# Substitutions in a minibinder against a Hymenobacteraceae DUF4198 protein

The target is a DUF4198 domain-containing protein from Hymenobacteraceae.

Target sequence: MRLSKFIMLLSSLLLLETAAYAHALWIETTATGKAGQAHQVKVFYGEFELNNLEPIEKWYADVKTFKLWLTHPNGQQEQITVTPAQDHFTATFTPKTAGQYQLHVNHLTGEVAGTTVYEFNSSATVAVGSEKVNKPVITASKTLTLQLPDTKTPQVKKPLTVNSFYPDGAAKELEITVMSPAGWQRKVNSGTQGQATFTPEWSGKYLLEAQHKENTTGERNGKPYQSIYKISTLQVVVK

Starting binder sequence: MAALTSEELVENLELNKRYRWIAERLSEAEIEAAYQAVVAANGGNPDLSEDEYRQYLERVERLARQ

Predicted structure:
Amino acid sequence: MRLSKFIMLLSSLLLLETAAYAHALWIETTATGKAGQAHQVKVFYGEFELNNLEPIEKWYADVKTFKLWLTHPNGQQEQITVTPAQDHFTATFTPKTAGQYQLHVNHLTGEVAGTTVYEFNSSATVAVGSEKVNKPVITASKTLTLQLPDTKTPQVKKPLTVNSFYPDGAAKELEITVMSPAGWQRKVNSGTQGQATFTPEWSGKYLLEAQHKENTTGERNGKPYQSIYKISTLQVVVK
Amino acid sequence: MAALTSEELVENLELNKRYRWIAERLSEAEIEAAYQAVVAANGGNPDLSEDEYRQYLERVERLARQ
Repeated sequence: MRLSKFIMLLSSLLLLETAAYAHALWIETTATGKAGQAHQVKVFYGEFELNNLEPIEKWYADVKTFKLWLTHPNGQQEQITVTPAQDHFTATFTPKTAGQYQLHVNHLTGEVAGTTVYEFNSSATVAVGSEKVNKPVITASKTLTLQLPDTKTPQVKKPLTVNSFYPDGAAKELEITVMSPAGWQRKVNSGTQGQATFTPEWSGKYLLEAQHKENTTGERNGKPYQSIYKISTLQVVVK
Repeated sequence: MAALTSEELVENLELNKRYRWIAERLSEAEIEAAYQAVVAANGGNPDLSEDEYRQYLERVERLARQ
């Protein structure tokens, strides 16, 4: 389907959603770590496919006030201090034990844009040690989440499954955008099981992005809203 | 990557903010021809490498600027 002509007609009527569709927040970190060694984390905001990193003072609304959370293999959560740079934030944590660590951001902005509040989310998994990973640890998720089913290194030309879920179960029939290196994109669907599959064509950094508009009313800092627009990401590094 | 249809090539340019202006200036046939030229120049395999896909993007950008 040719989308450009349809978008031109709808974009004149639905301008508020265009800005949110163009930007995302994502966590970048190495998927494996070592006990006792500081592990580096970066958080970006912008358009992954454009390699467009925004200076933090220009980040939408209060997105730069996000909190970064780490869930330990035993389910304990801690907030990690983030340090601003020019166009991203850095953080470190030093894992003490082997196992699967989960990083996440869940940020509901304080601004109401028209009748919509934007929620920026990202997740990442860090496998520590040589032990096999039992299962993802998902104890802090309060929103739409994308996650790999295990800690195996994704490989070029091998099908890769991505799980999508809400705190209460699988996120079914969800459209997930796969942003490949060099700007190639495609969309996949999570189907009836909350699982989407794609085959990476090239090695490098991919970003998976899902969006969901939740129709719900409320107030945010004294302003009414009628929907929450959720944008959730997962970076995948393919070898 | 697997062989792409002209519709998929156009859709990808339209979805990418950097390249959308190219899709507004080139016909689907022109975009397809640029893709096939890169395939031919690189041994006829439509399963482009990342570098070959970048070559395709550079070609359509040049054509759109004419």

All structures are computer models, and every effect on binding is predicted from them rather than measured.

## 1. N12F

Binder N12, in helix 1, packs against target strand residues W184 and Q185 and hydrogen-bonds to the Q185 backbone. Compared with the parent, here the starting design, N12F is predicted to reduce affinity sharply. The candidate cannot be placed on the target with confidence. Phenylalanine has no side-chain group to make that hydrogen bond, and its ring is probably too large to sit so near the strand.

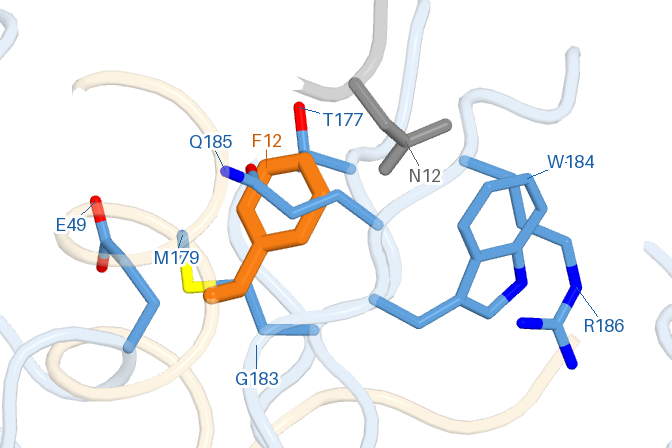
N12F laid onto the parent's pose near target G183, W184, Q185 and R186, with the old side chain gray, the new one orange and target residues blue. These views use one predicted model apiece and draw its polar contacts as dashes; the description keeps to bonds found in a majority of the models.

## 2. D47Y and E50W

Binder loop residue D47 forms a salt bridge with target K157, while E50, in helix 4, packs against target A182 and W202. With D47Y and E50W, the candidate is likely a far poorer binder than the parent. No reliable pose emerges. Tyrosine gives up the charge that pairs with K157, and tryptophan may crowd the W202 loop; either could be responsible.

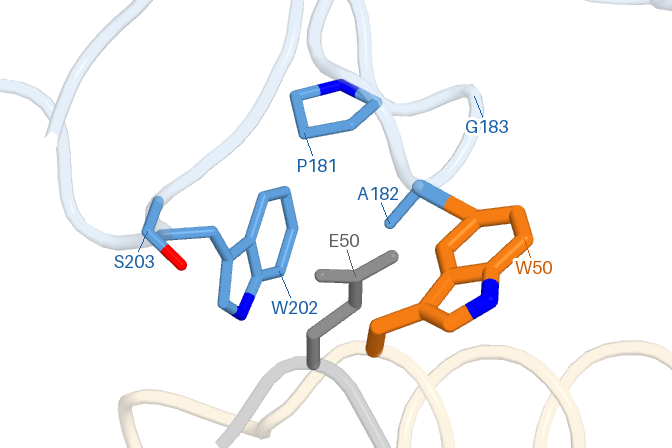
E50W with target P181, A182, G183, W202 and S203.

## 3. M1Q

M1, at the binder's N-terminus, lies against target W184, E201 and W202. The M1Q variant's predicted affinity decreases greatly, and its position on the target becomes uncertain. Glutamine is about as long as methionine but ends in a polar amide, which suggests that this tryptophan-rich patch needs a nonpolar partner.

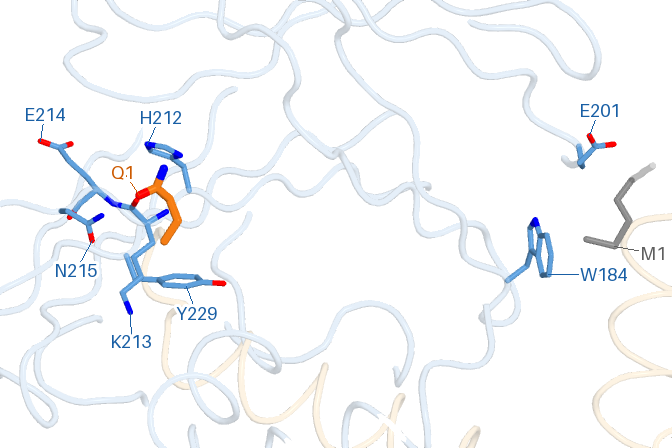
M1Q laid onto the parent's pose, with target residues including W184 and E201.

## 4. E28P and E50A

Binder E28, in helix 3, has no persistent contact with the target, whereas E50 touches target A182 and W202. The pair E28P and E50A is predicted to enhance affinity substantially over the parent, and this candidate becomes the new parent.

P28 stays clear of the target, and A50 retains the W202 contact. The pose shifts, adding packing of binder L15 against target Q185 and R186, and of binder N16 against target E49. Trimming a charged side chain to a methyl group may let the binder settle more favorably, although the proline could contribute indirectly and the two effects are not separated.

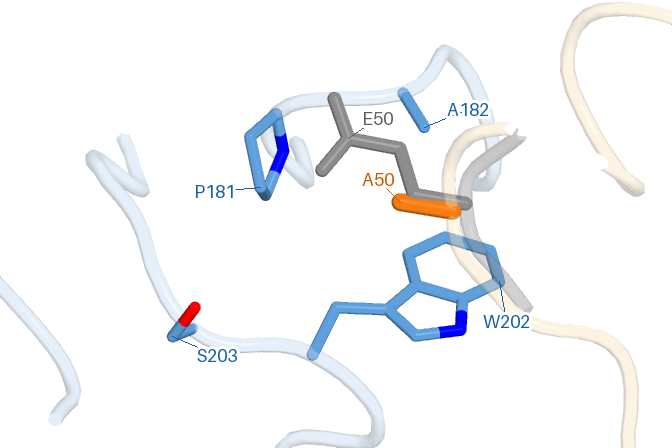
E50A with target P181, A182, W202 and S203.

## 5. N12Y and K17R

In the new parent, binder N12 still contacts target W184 and bonds to the Q185 backbone. Binder loop residue K17 hydrogen-bonds to the target A22 backbone and packs against target E47 and E49. N12Y with K17R likely gives a much weaker binder than the parent. The modelling yields no dependable placement. The resemblance to N12F makes the aromatic ring a suspect, but arginine may also play a part.

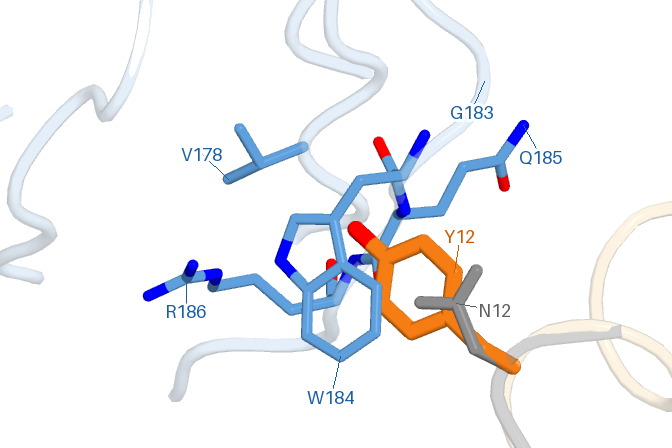
N12Y laid onto the parent's pose, with target V178, G183, W184, Q185 and R186.

## 6. S49M

Binder S49, in the loop before helix 4, only grazes target W202. The S49M variant's computed affinity falls steeply. Methionine makes no more of that contact than serine does, and elsewhere binder N16 loses its packing against target E49. The local contacts do not explain so large a loss. Serine often caps the start of a helix, so a disturbance of the binder's own structure is one possibility.

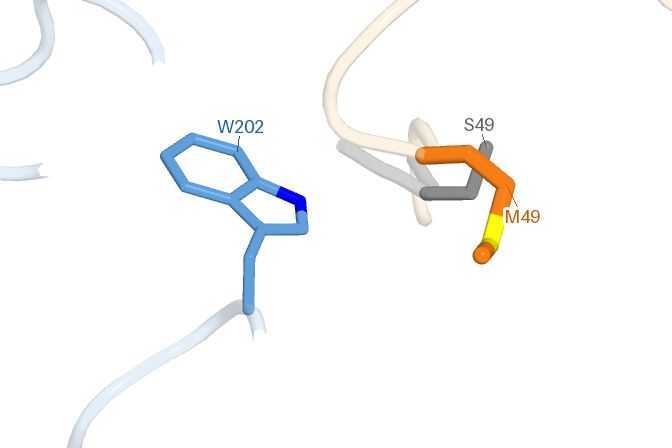
S49M beside target W202.

## 7. K17R and A50E

Binder K17 bonds to the target A22 backbone and lies against target E47 and E49, while binder A50 rests on target W202. Relative to the parent, K17R with A50E is predicted to reduce affinity markedly.

R17 forms a salt bridge with target E47 but gives up A22 and E49, and the restored glutamate at position 50 again touches A182 and W202. The pose moves, separating binder N16 from target E49 and Q185, and binder L57 from target G183. The new salt bridge apparently does not compensate. The result fits a preference for alanine at position 50, though K17R confounds the comparison.

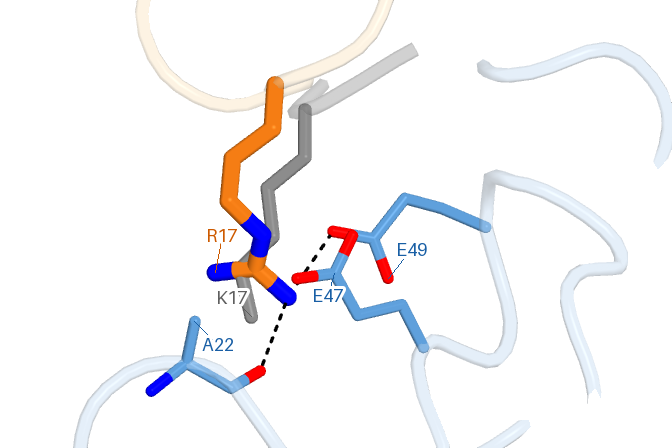
K17R with target A22, E47 and E49.

## 8. N12Y and D47E

Binder N12 sits against target W184 and the Q185 backbone. Binder D47 pairs with target K157 but is also close to the like charge of target E201. The candidate carrying N12Y and D47E likely binds far less well than the parent, and no trustworthy pose is found. Glutamate keeps the charge but extends it, possibly toward E201. However, a ring at position 12 has accompanied this outcome before, so the cost of D47E itself is unknown.

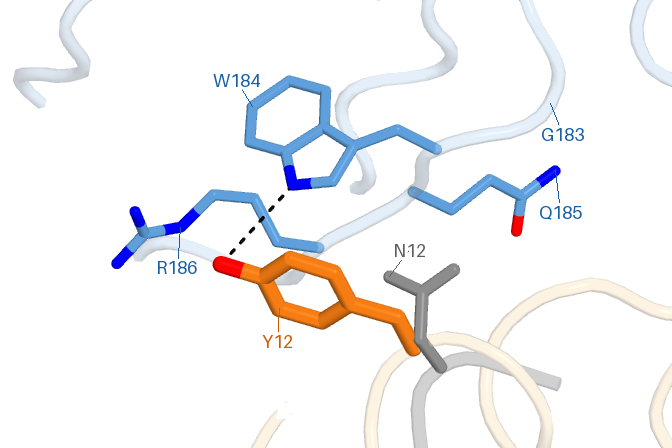
N12Y with target G183, W184, Q185 and R186.

## 9. P28R and E52D

Neither binder P28, in helix 3, nor binder E52, in helix 4, makes lasting contact with the target. With P28R and E52D, predicted affinity increases, and both substitutions pass into the parent.

The new residues also stay off the target, so contacts offer no explanation. An effect on helix conformation or overall charge is conceivable, as the target-facing residues are unchanged. Proline at position 28 is evidently dispensable in this background.

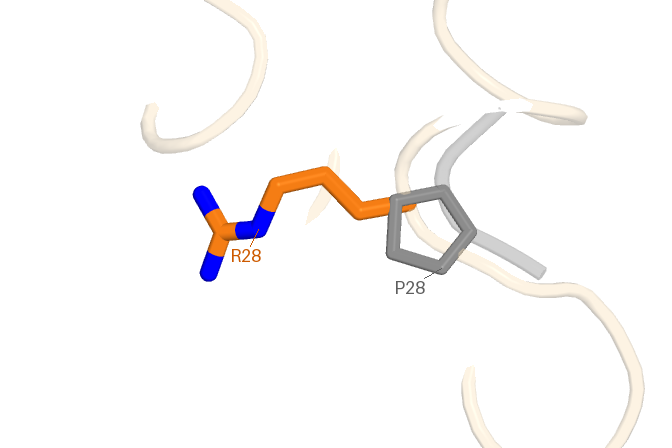
P28R, with no target residue close enough to be drawn.

## 10. K17Y and S49M

Binder K17 now has a salt bridge to target E49, alongside its A22 backbone bond and packing against target E47 and E49. Binder S49 brushes target W202. Together, K17Y and S49M are predicted to lower affinity far below the parent's.

Y17 packs against target Y21 and E47 without the lysine's polar interactions, and M49 remains marginal. Binder N16 gains a hydrogen bond to target E49, but binder L15 leaves target R186. Removing a positive charge from this acidic patch is plausibly costly, although S49M alone was already strongly unfavorable in an earlier parent.

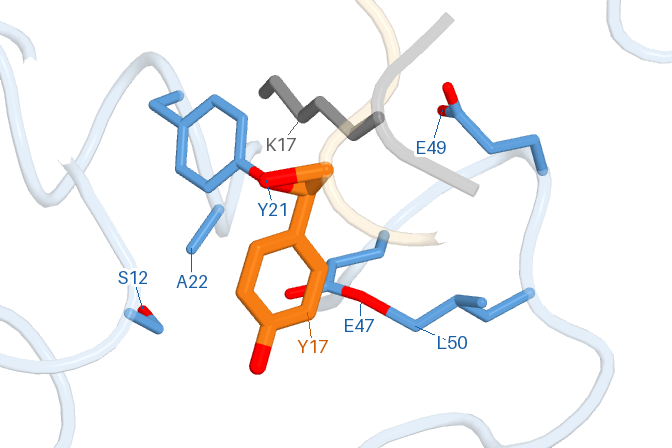
K17Y with target residues including Y21, A22, E47 and E49.

## 11. A50L and R54I

In binder helix 4, A50 touches target W202, and R54 packs against target A182 and hydrogen-bonds to the P181 backbone. A50L with R54I is likely a considerably poorer binder than the parent.

In a shifted pose, L50 packs against target G183 and W184 and forms a backbone-to-backbone hydrogen bond with A182, while I54 has no stable target contact. Binder M1 loses both target E201 and W202. Added bulk at position 50, loss of the arginine's anchoring bond, or both may displace the helix at the N-terminus's expense.

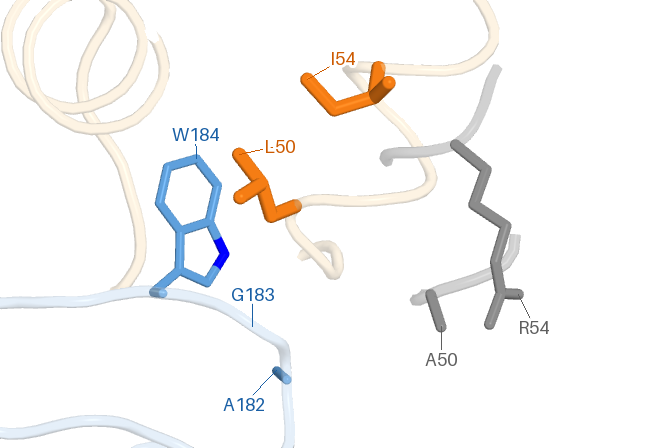
A50L and R54I with target A182, G183 and W184, with the parent binder laid onto the new pose.

## 12. N12F

N12F is now applied to a parent carrying R28, A50 and D52, in which binder N12 still contacts target W184 and the Q185 backbone. The variant's modelled affinity drops sharply. As in candidate 1, no confident placement results, suggesting that the changes elsewhere have not made this site any more hospitable to a ring.

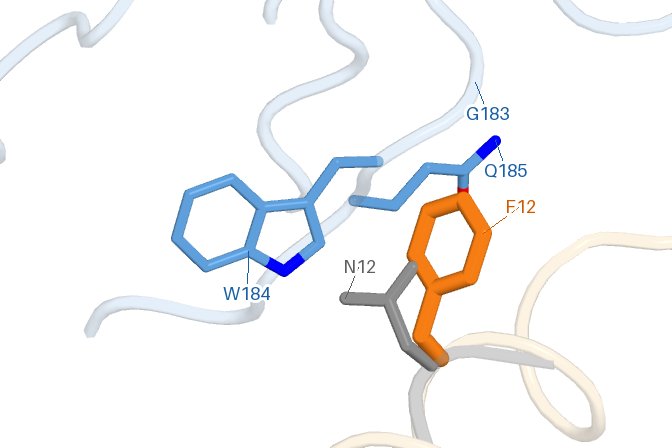
N12F laid onto the parent's pose, with target G183, W184 and Q185.

## 13. L4F and Y53F

Binder L4, in the N-terminal loop, makes only slight contact with target W184, while Y53, in helix 4, packs against target W184 and W202. Compared with the parent, L4F with Y53F is predicted to weaken binding greatly.

F4 reaches both tryptophans, and F53 keeps both while adding target A182. Binder M1, however, loses its packing against target E201 and W202 and its backbone hydrogen bond to E201. The larger residue at position 4 may compete with M1 for the same surface, though the missing tyrosine hydroxyl could also matter.

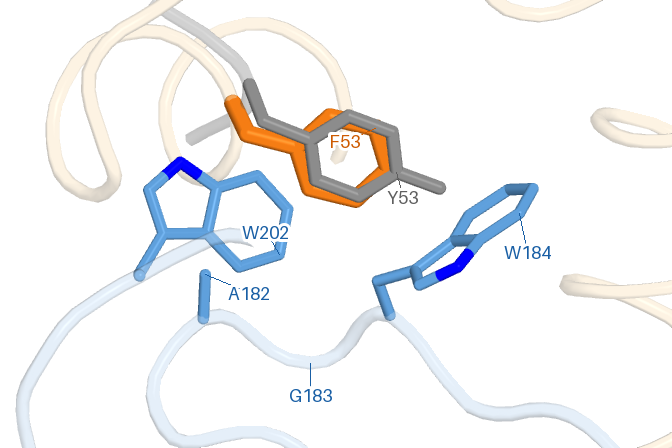
Y53F with target A182, G183, W184 and W202.

## 14. K17Y and A50I

Binder K17 engages target A22, E47 and E49, and binder A50 lies on target W202. The K17Y and A50I candidate is likely a poorer binder than the parent, though by a smaller margin than the earlier losses.

Y17 packs only against A22, while I50 spreads across target P181, A182 and W202. The pose shifts, breaking the hydrogen bonds from binder M1 to target E201 and binder N16 to target G183, as well as binder L15's packing on target R186. Extra nonpolar contact seems insufficient to repay the lost polar interactions.

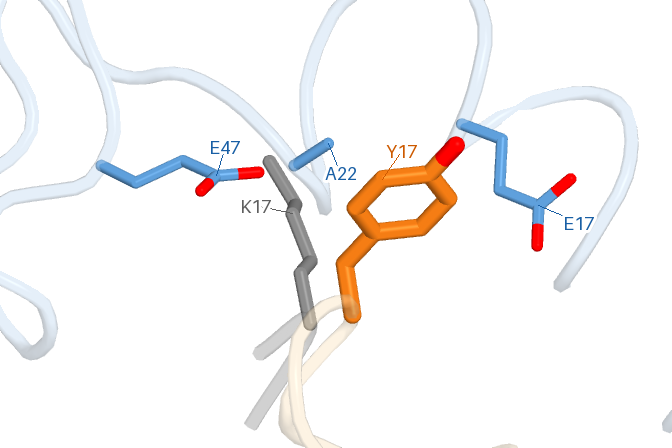
K17Y with target E17, A22 and E47, with the parent binder laid onto the new pose.

## 15. S49L and Y53L

Binder S49 lies at the fringe of target W202, and binder Y53 spans target W184 and W202. With S49L and Y53L, expected affinity decreases severely, and the complex has no well-defined pose. Leucine may be unable to cover both tryptophans as a flat ring does. It also removes S49, whose replacement was already unfavorable in candidate 6.

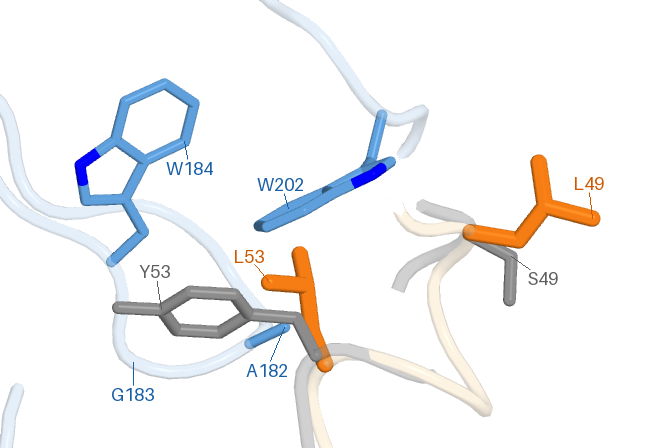
Y53L and S49L laid onto the parent's pose, with target A182, G183, W184 and W202.

## 16. L15F and R54S

Binder L15, in helix 1, lies along target Q185, R186 and K187, while binder R54 contacts target A182 and the P181 backbone. Against the parent, L15F with R54S is predicted to reduce affinity by a wide margin. F15 keeps only K187, and S54 scarcely reaches A182. The rigid ring probably follows the strand less closely than leucine, and serine appears too short to replace the arginine's hydrogen bond.

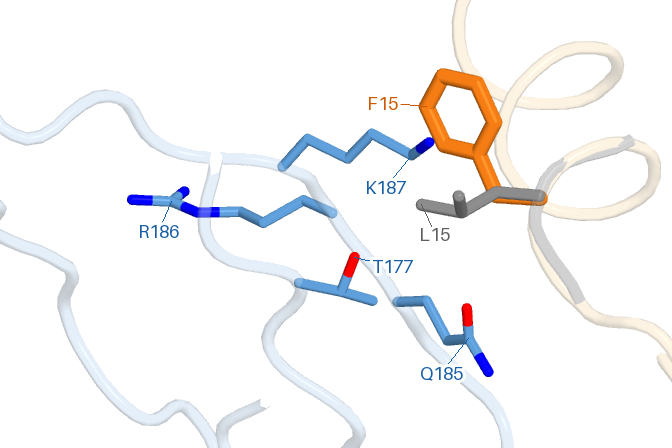
L15F with target T177, Q185, R186 and K187.

## 17. N12S

Binder N12 packs against target W184 and hydrogen-bonds to the Q185 backbone. N12S likely makes a better binder than the parent and is carried forward.

S12 keeps the hydrogen bond without the W184 packing. Elsewhere, binder D47 is no longer close to the like charge of target E201, while the hydrogen bonds from binder M1 to E201 and binder R54 to target P181 disappear. A small polar side chain may fit the strand more comfortably, consistent with the poor predictions for every aromatic tried here, and reduced repulsion may help.

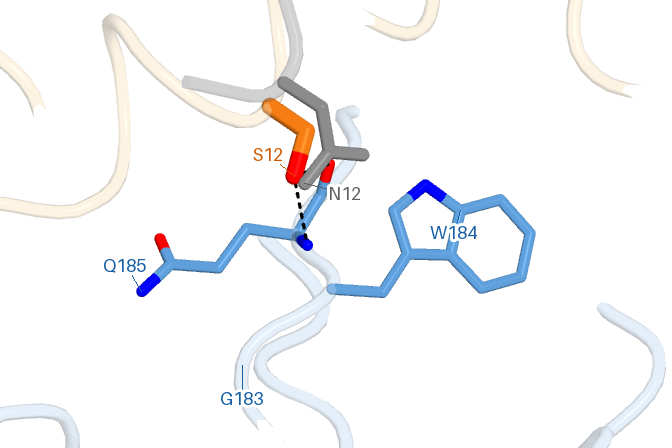
N12S with target G183, W184 and Q185.

## Final design and what the predictions favor

Candidate 17 is the best design overall, differing from the start by N12S, E28R, E50A and E52D. Its interface is modelled with confidence, and its predicted affinity is far higher than the starting design's.

Final binder sequence: MAALTSEELVESLELNKRYRWIAERLSRAEIEAAYQAVVAANGGNPDLSADDYRQYLERVERLARQ

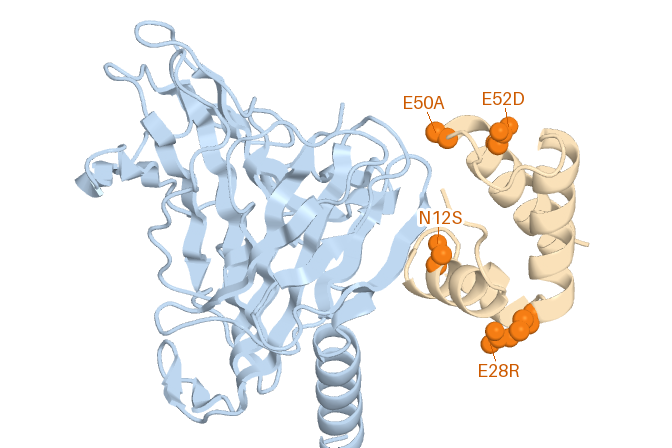
The final complex, with the target pale blue, the binder pale orange and side chains that differ from the start as orange spheres.

At target W184 and W202, the predictions favor nonpolar cover from binder M1, L4 and Y53, with a small alanine at position 50. Along the target strand from G183 to K187, they favor a small hydrogen-bonding residue at binder position 12, leucine at 15 and the contacts of N16. Around this core, the preferred design keeps binder K17 at target A22, E47 and E49, binder D47 opposite target K157, and binder R54 against target A182. Binder R18, L48 and L57 also contact the target but are untested.

The clearest changes to avoid, each tested alone, are phenylalanine at position 12, glutamine at position 1 and methionine at position 49. Paired substitutions argue less directly against greater bulk at positions 4, 15 and 50 and against replacing K17, D47, Y53 or R54. Overall, the predictions favor compact side chains that preserve the fit of the whole interface over larger ones that gain contact only locally.